# Fitting a minibinder to a regulator of competence-specific genes

The site on this regulator of competence-specific genes, from Pseudomonadota, posed a mixed chemical problem. Flexible, positively charged arginine and lysine side chains shared the surface with tryptophan and proline rings and with small polar groups. A binder had to cover the nonpolar parts while leaving the charged and polar groups with either water or a suitable partner.

The target sequence was: MPLRRPPVPSTTPRATGEPALAALPGLGPKSQAMLAAAGIPDLTTLRRLGSVAAYARVKRSDPRASLNLLWGLEAALTGLPWQTVAREHRTSLLLALDALEEFGAPKTPRR

The starting design was an 80-residue minibinder: SLEEMLKRVRGAIERVKEAVASDDVEIEITDAEPGPEPIIFVLAKFKNGAEIPLAVMEEELDEFEQDLLDNVEAQLKANQ

Backbone model:
Amino acid sequence: MPLRRPPVPSTTPRATGEPALAALPGLGPKSQAMLAAAGIPDLTTLRRLGSVAAYARVKRSDPRASLNLLWGLEAALTGLPWQTVAREHRTSLLLALDALEEFGAPKTPRR
Amino acid sequence: SLEEMLKRVRGAIERVKEAVASDDVEIEITDAEPGPEPIIFVLAKFKNGAEIPLAVMEEELDEFEQDLLDNVEAQLKANQ
């Protein structure tokens, strides 16, 4: 089962009623912190990027990001169970990640 | 091999349990799939009902223990 959290609102003010990233199934407070550090502070930004591009951005800013973040992002965006993503969709997600890296111009790595 | 991965994952889980030393979290292997790309599934369950799932492939073994520890510590802090 994906992570379910009580509906306790974040103390951080927001312009909308959209949930905090850490409250999404498949994501937690560590994932929220890593996403925010990569310039992905909210669900609106995450939806616009998609799981693969969001993960790639986090991985460039924090090389310690694991593929569990990618599975969690996809599960949160699609509503699929986290295990289904990791078990059945990992190959297609990894191919999409490789394709993104090949078609994007080489980016200046962050130091 | 899956057997070698399981030994390493079990050891990592035990070291994280010892480091965290908290009754508010349980950490278990929930499934393991053999094959050309073996994968192990781990679940951390917290007293408040939060859950953190992780999957571990062979190339991720070196980072798994720290990743698990970081996730568990962040969740325990958030639960306070």
């Amino acid at each position: 089962m994906p992570l379910r959290r009580p509906p306790v609102p974040s103390t951080t003010p927001r312009a909308t009623g959209e949930p905090a990233l850490a409250a999404l199934p498949g994501l937690g407070p560590k994932s929220q912190a890593m996403l925010a550090a990569a310039g992905i502070p909210d669900l609106t930004t995450l939806r616009r990027l998609g799981s693969v591009a969001a993960y790639a951005r986090v991985k460039r800013s924090d090389p310690r990001a694991s593929l569990n973040l990618l599975w969690g992002l996809e599960a949160a965006l699609t509503g699929l169970p986290w295990q289904t993503v990791a078990r059945e969709h990992r190959t297609s997600l990894l191919l999409a990640l490789d394709a993104l890296e090949e078609f994007g111009a080489p980016k200046t790595p962050r130091r | 091999s899956l057997e070698e991965m399981l030994k390493r994952v079990r050891g990592a889980i035990e070291r994280v349990k010892e480091a965290v030393a908290s009754d508010d979290v349980e950490i278990e292997i929930t499934d393991a799939e053999p094959g050309p790309e073996p994968i192990i599934f781990v679940l951390a369950k917290f007293k408040n009902g939060a859950e953190i799932p992780l999957a571990v492939m062979e190339e991720e073994l070196d980072e798994f223990e720290q990743d698990l520890l970081d996730n568990v510590e962040a969740q325990l802090k958030a639960n306070q």

All structures and outcomes described here came from computational prediction, and none was tested experimentally.

In the starting model, the binder's three strands faced the target's Asn68, Trp82, Gln83, Arg87 and Arg90, while its second helix ran past the target's Pro29, Lys30, Ser66 and Leu67. Each candidate was made from the best design so far, the current lead, and compared with it.

## Phe41Asp

Phe41Asp, in the binder's second strand, was computed to be unfavorable, and the starting design remained the current lead. The phenylalanine had rested against the target's Trp82, Gln83 and Arg87. Aspartate still touched Trp82 and formed a salt bridge with Arg87, but no longer lay against Gln83. The new charge pair apparently did not make up for the broad nonpolar face of the ring.

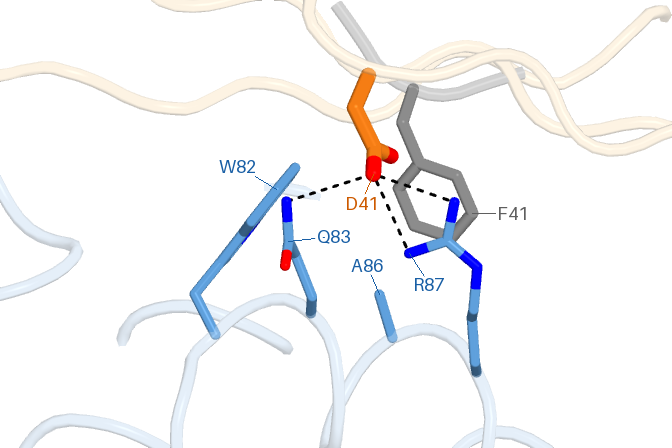
Phe41Asp is shown with the old side chain in gray, the new one in orange, and the target's Trp82, Gln83, Ala86 and Arg87 in blue. Only one of the repeated predictions is pictured each time, with dashes for its possible hydrogen bonds; the text follows the consensus of the predictions, so the two can differ.

## Pro53Val

In the third strand, Pro53Val was computed to be strongly unfavorable and was dropped. The proline had sat against the target's Trp82, whereas the valine candidate could not be placed reliably on the target at all. Proline restricts the backbone and often fits well against aromatic rings. Either property may have mattered, but there was no dependable complex in which to tell them apart.

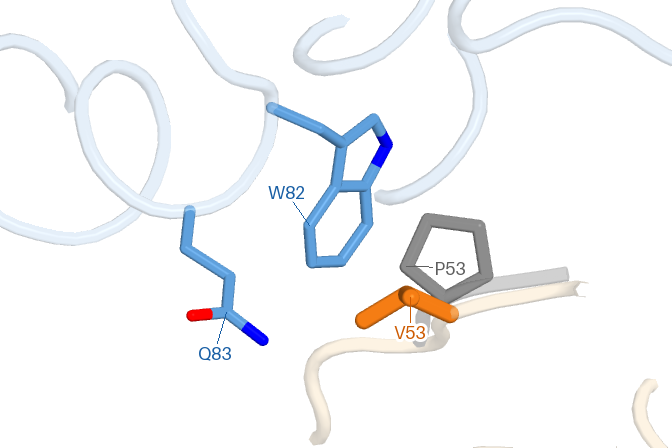
Binder mutation Pro53Val is shown beside the target's Trp82 and Gln83.

## Asp70Glu

Lengthening an acidic side chain in the second helix, Asp70Glu, was computed to be favorable. The aspartate had touched the target's Lys30 without pairing with its charge. Glutamate kept that contact and formed salt bridges with both Lys30 and the target's loop residue Arg64, probably because the extra methylene brought its carboxylate within reach. The binder's Glu60 lost a hydrogen bond to the backbone of target Leu67, but the candidate still became the current lead.

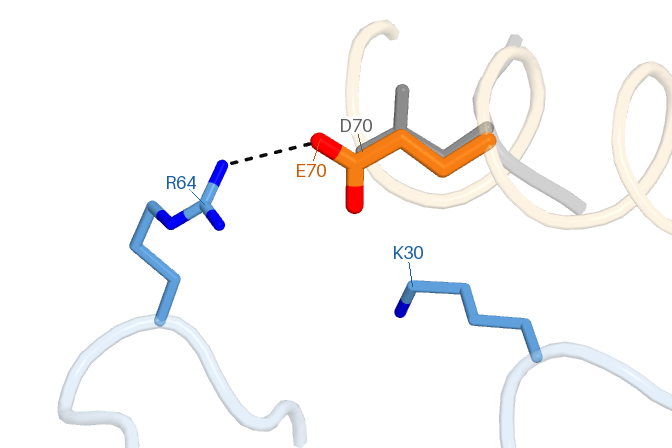
Asp70Glu appears with the target's Lys30 and Arg64.

## Thr30Asn/Ile39Val

The pair Thr30Asn/Ile39Val, in the first and second strands, was computed to be unfavorable and was not kept. Binder residue 30 only grazed the target's Gln83, whether it was threonine or asparagine. Binder Ile39 had lightly brushed the target's Ala86 and Arg90, and the shorter valine reached only Arg90. Such marginal contacts explained little, and the loss could not be assigned to either mutation.

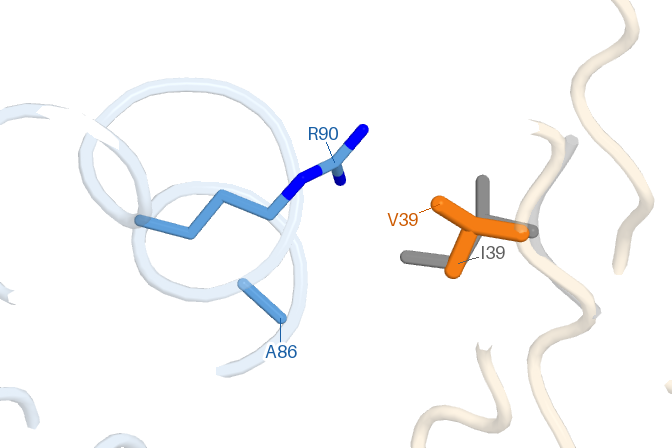
The Ile39Val mutation is drawn near the target's Ala86 and Arg90.

## Phe41Leu

Phe41Leu was computed to be strongly unfavorable, leaving the current lead unchanged. Leucine contacted the target's Trp82 and Arg87, as phenylalanine had, but traded Gln83 for Ala86.

The surrounding contacts shifted too. Binder Glu33 gained a salt bridge with target Arg90, while binder Ile39 and Leu43 settled against Arg90 and Trp82, respectively. In exchange, Glu33 no longer lay along Arg87, binder Glu37 lost a salt bridge with Arg90, and binder Ala55 came away from Trp82. The flat aromatic ring may have seated the sheet in a way that a branched side chain could not.

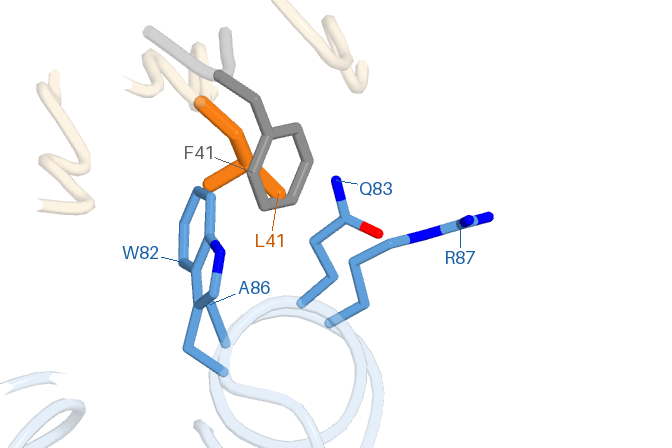
Phe41Leu is shown among the target's Trp82, Gln83, Ala86 and Arg87.

## Asp67Glu

Asp67Glu, in the second helix, was computed to be favorable and joined Asp70Glu in the current lead. The aspartate had made a salt bridge with the target's Lys30 and a hydrogen bond to its Ser66. Glutamate gave up the salt bridge, kept the bond to Ser66 and added one to the target's Asn68.

Elsewhere, binder Glu37 lost its salt bridge with target Arg90, and binder Glu60 moved off target Leu67. Reaching Asn68 seems to have outweighed these losses, perhaps because other residues of the helix still covered Lys30.

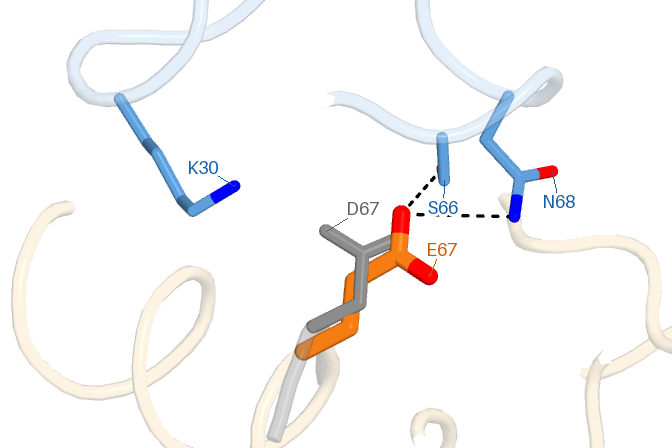
Asp67Glu is drawn with the target's Lys30, Ser66 and Asn68.

## Asn71Asp

One helical turn further along, Asn71Asp was computed to be unfavorable and was set aside. The asparagine had leaned against the target's Lys30, and aspartate replaced that contact with a salt bridge. However, it also placed another negative charge beside the binder's Glu67 and Glu70. Repulsion within that cluster, or the cost of stripping water from the carboxylate, may have exceeded the benefit of the pairing.

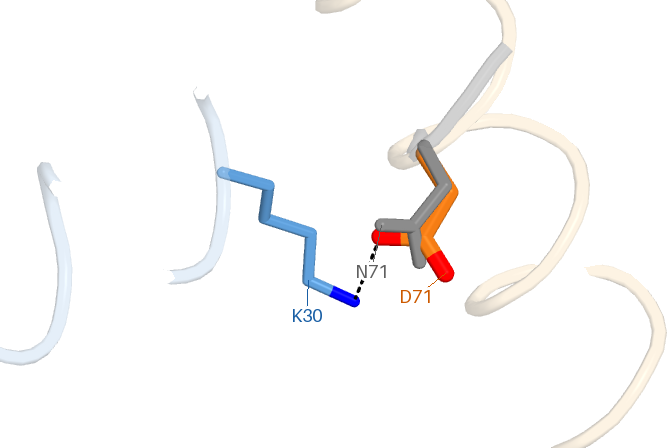
Asn71Asp is shown next to the target's Lys30.

## Gln75Tyr

Near the end of the second helix, Gln75Tyr was computed to be strongly unfavorable, so glutamine stayed. Both side chains lay against the target's Pro29, but with tyrosine present the binder's Ala74 lost its own contact with that proline. Other contacts appeared: binder Glu37 paired with target Arg90, binder Pro53 met target Gly26, and binder Glu67 pressed against target Asn68. The bulky ring plausibly disturbed the close approach of the helix to Pro29, at a cost those gains did not cover.

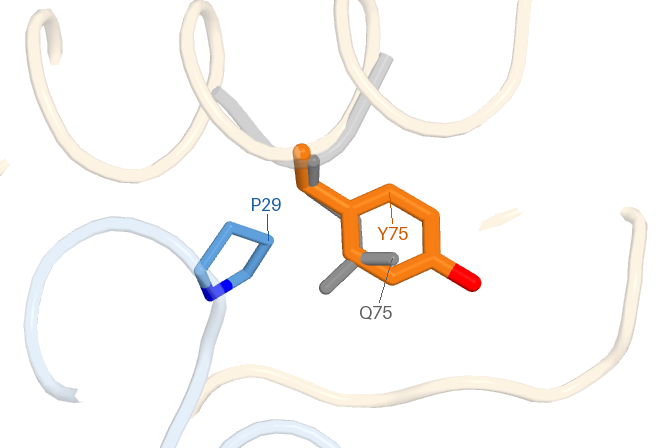
Gln75Tyr appears alongside the target's Pro29.

## Leu54Gln/Glu70Leu

Leu54Gln/Glu70Leu, which altered the third strand and the second helix together, was computed to be strongly unfavorable and was rejected. Glutamine at binder position 54 touched the target's Asn68, as leucine had. In the current lead, binder Glu70 lay along target Lys30 and formed a salt bridge with target Arg64, whereas Leu70 found no consistent partner. The binder's Asn71 also withdrew from Lys30, and its Ala74 from target Pro29. The helix appeared to have loosened, although this candidate alone could not show how much each mutation contributed.

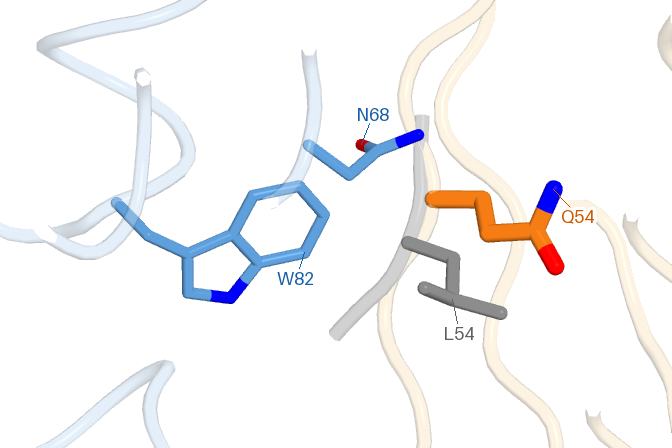
The Leu54Gln mutation is shown with the target's Asn68 and Trp82.

## Ala55Ser/Met57Gln

Ala55Ser/Met57Gln, in the third strand and the loop after it, was computed to be favorable. The alanine had made a backbone hydrogen bond to the target's Asn68 and nestled against its Trp82. Serine preserved both interactions, and its hydroxyl added hydrogen bonds to the target's Asn68 and Trp71. Glutamine maintained the methionine's contact with target Arg90 and also hydrogen-bonded to it. In addition, binder Glu67 settled against Asn68.

Each replacement added polar bonding with little change in size, which probably suited this mixed surface, though neither was tested alone. Both were carried forward with Glu67 and Glu70 in the current lead.

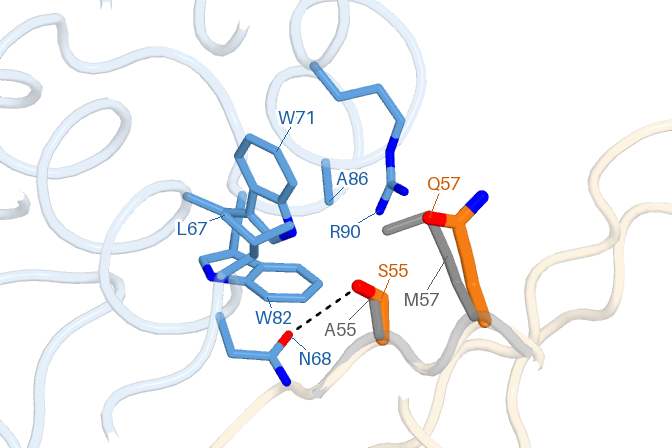
Ala55Ser/Met57Gln is drawn with the target's Leu67, Asn68, Trp71, Trp82, Ala86 and Arg90.

## Phe41Leu, revisited

On this updated background, Phe41Leu was computed to be unfavorable, and phenylalanine was retained. This time leucine touched the same target residues as the ring had: Trp82, Gln83 and Arg87. The identity of the partners therefore did not explain the result. Together with the earlier substitutions here, it suggested that the area and flatness of the side chain mattered.

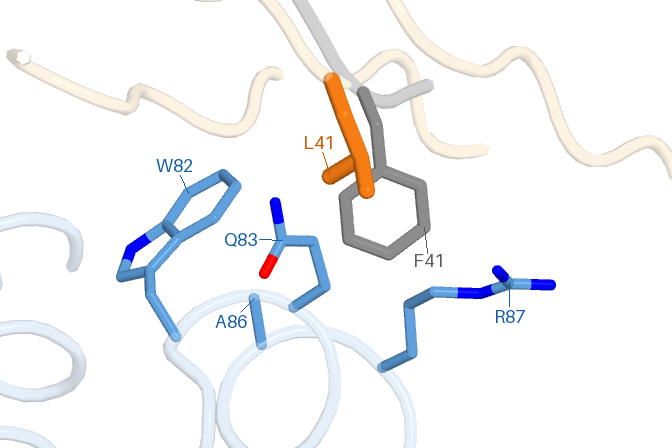
Phe41Leu appears with target residues Trp82, Gln83, Ala86 and Arg87.

## Leu54Phe

Leu54Phe was computed to be roughly neutral and did not displace the current lead. Phenylalanine rested against the target's Asn68 just as leucine had. This third-strand position evidently had room for a larger hydrophobic group, but the ring found no additional partner.

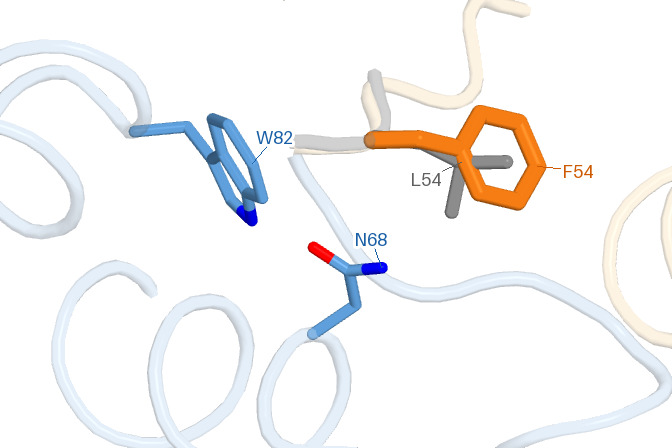
Leu54Phe is shown near the target's Asn68 and Trp82.

## Glu37Leu

In the loop between the first two strands, Glu37Leu was computed to be strongly unfavorable and was discarded. The glutamate had no persistent target contact in the current lead, and leucine only skimmed the target's Arg90, so direct contacts did not account for so large an effect. Binder Glu37 had paired with Arg90 in some earlier models, and its charge may have helped at longer range. An exposed leucine might also have suited the loop poorly.

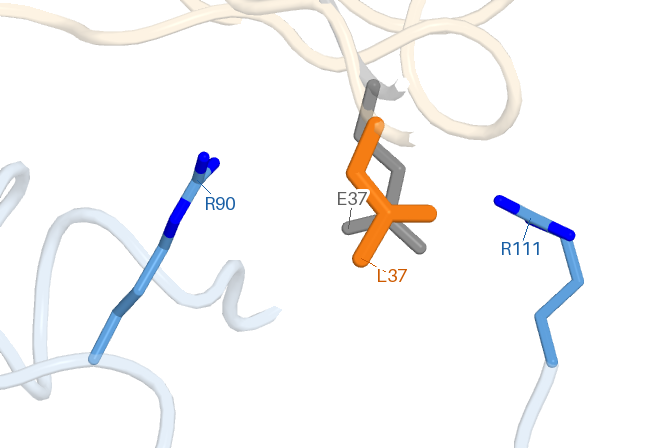
Glu37Leu is drawn with the target's Arg90 and Arg111.

## Ile39Gln

The second-strand mutation Ile39Gln was computed to make essentially no difference, and the current lead stood. Where isoleucine had made only glancing contact with the target's Ala86 and Arg90, glutamine hydrogen-bonded to the Ala86 backbone. Binder Glu60 gained a salt bridge with Arg90, but binder Ser55 lost its hydrogen bond to target Trp71. The gains and the loss may have roughly cancelled.

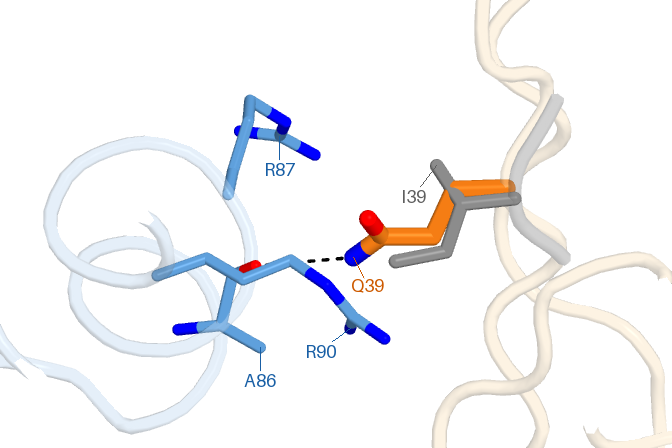
Ile39Gln appears beside the target's Ala86, Arg87 and Arg90.

## Glu70Ile

Back in the second helix, Glu70Ile was computed to be unfavorable and was not adopted. Isoleucine still lay against the target's Lys30, but could not reproduce the glutamate's salt bridges with that lysine and with target Arg64. Since aspartate had also fared worse than glutamate, the position seemed to call for both a negative charge and enough length to deliver it.

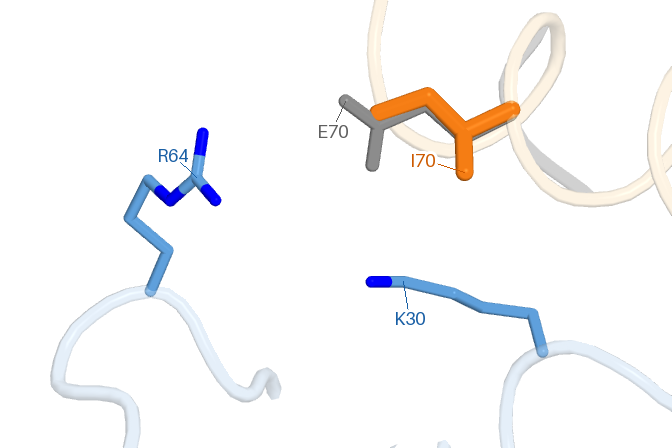
Glu70Ile is shown with the target's Lys30 and Arg64.

## Leu54Gln

Made on its own, Leu54Gln was computed to be strongly unfavorable, so leucine remained. Both residues contacted the target's Asn68, and the interface offered no obvious explanation. Because phenylalanine had been tolerated, hydrophobic character was the likely requirement, perhaps for supporting the third strand within the binder's own fold. The result also showed that this mutation could have accounted for much of the earlier loss with Leu54Gln/Glu70Leu.

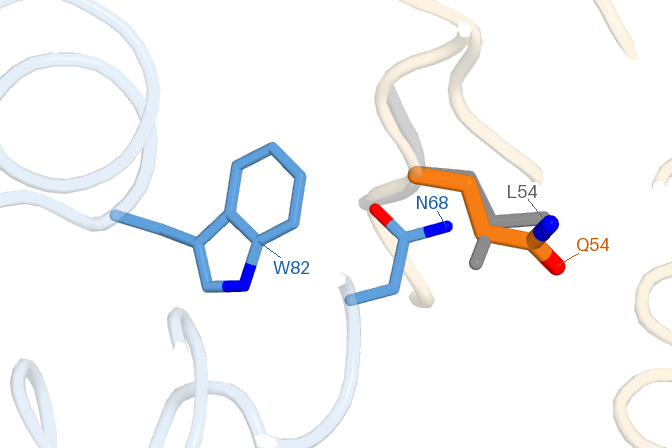
Leu54Gln is drawn beside target residues Asn68 and Trp82.

## Glu67Pro

Glu67Pro was computed to be strongly unfavorable, and the current lead was kept. The glutamate had hydrogen-bonded to the target's Ser66 and Asn68 while lying against the latter. With proline, no trustworthy arrangement of the complex emerged. Proline cannot make those side-chain bonds and lacks the amide hydrogen needed within a helix, so it probably harmed both the contact and the helix presenting it.

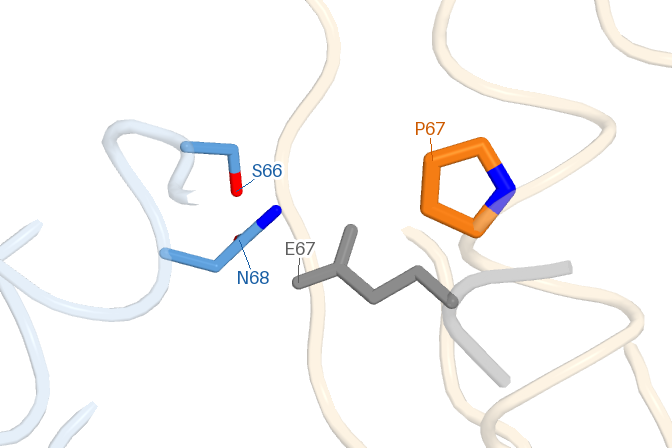
Glu67Pro is shown with the target's Ser66 and Asn68.

## The final design: Ala55Ser/Met57Gln/Asp67Glu/Asp70Glu

The best design overall carried Ala55Ser/Met57Gln/Asp67Glu/Asp70Glu. It was computed to be far more favorable than the start, and its interface was predicted with confidence.

Its sequence was: SLEEMLKRVRGAIERVKEAVASDDVEIEITDAEPGPEPIIFVLAKFKNGAEIPLSVQEEELDEFEQELLENVEAQLKANQ

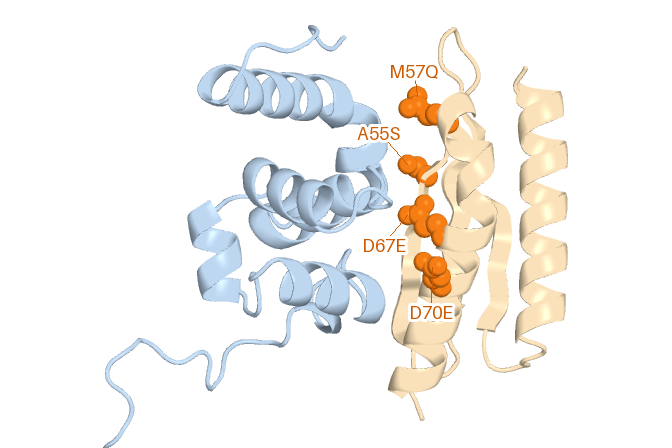
The whole final complex is shown with the target in pale blue, the binder in pale orange, and the side chains that differ from the start as orange spheres.

## What this target wants from a binder

On the binder's sheet, the predictions favored aromatic Phe41 and compact Pro53 against the target's Trp82, with a hydrophobic leucine or phenylalanine at binder position 54. Around these they favored polar partners. Binder Ser55 and Gln57, assessed only as a pair, bonded to the target's Asn68, Trp71 and Arg90. Binder Asp31 and Glu33 formed salt bridges with target Arg87, although neither was varied.

On the binder's helix, the predictions favored glutamate over aspartate at position 67, to span the target's Ser66 and Asn68, and at position 70, to reach its Lys30 and Arg64. Neutral asparagine was preferred to aspartate at binder position 71, while binder Ala74, Gln75 and Ala78 covered target Pro29.

The models argued against replacing the binder's rings at 41 and 53, placing glutamine at 54, or substituting hydrophobic residues for its glutamates at 37 and 70. They also disfavored proline at 67 and a bulky tyrosine at 75. A new salt bridge alone did not guarantee improvement: the predicted gains came from modest changes in side-chain size that brought polar groups within reach of partners on the target.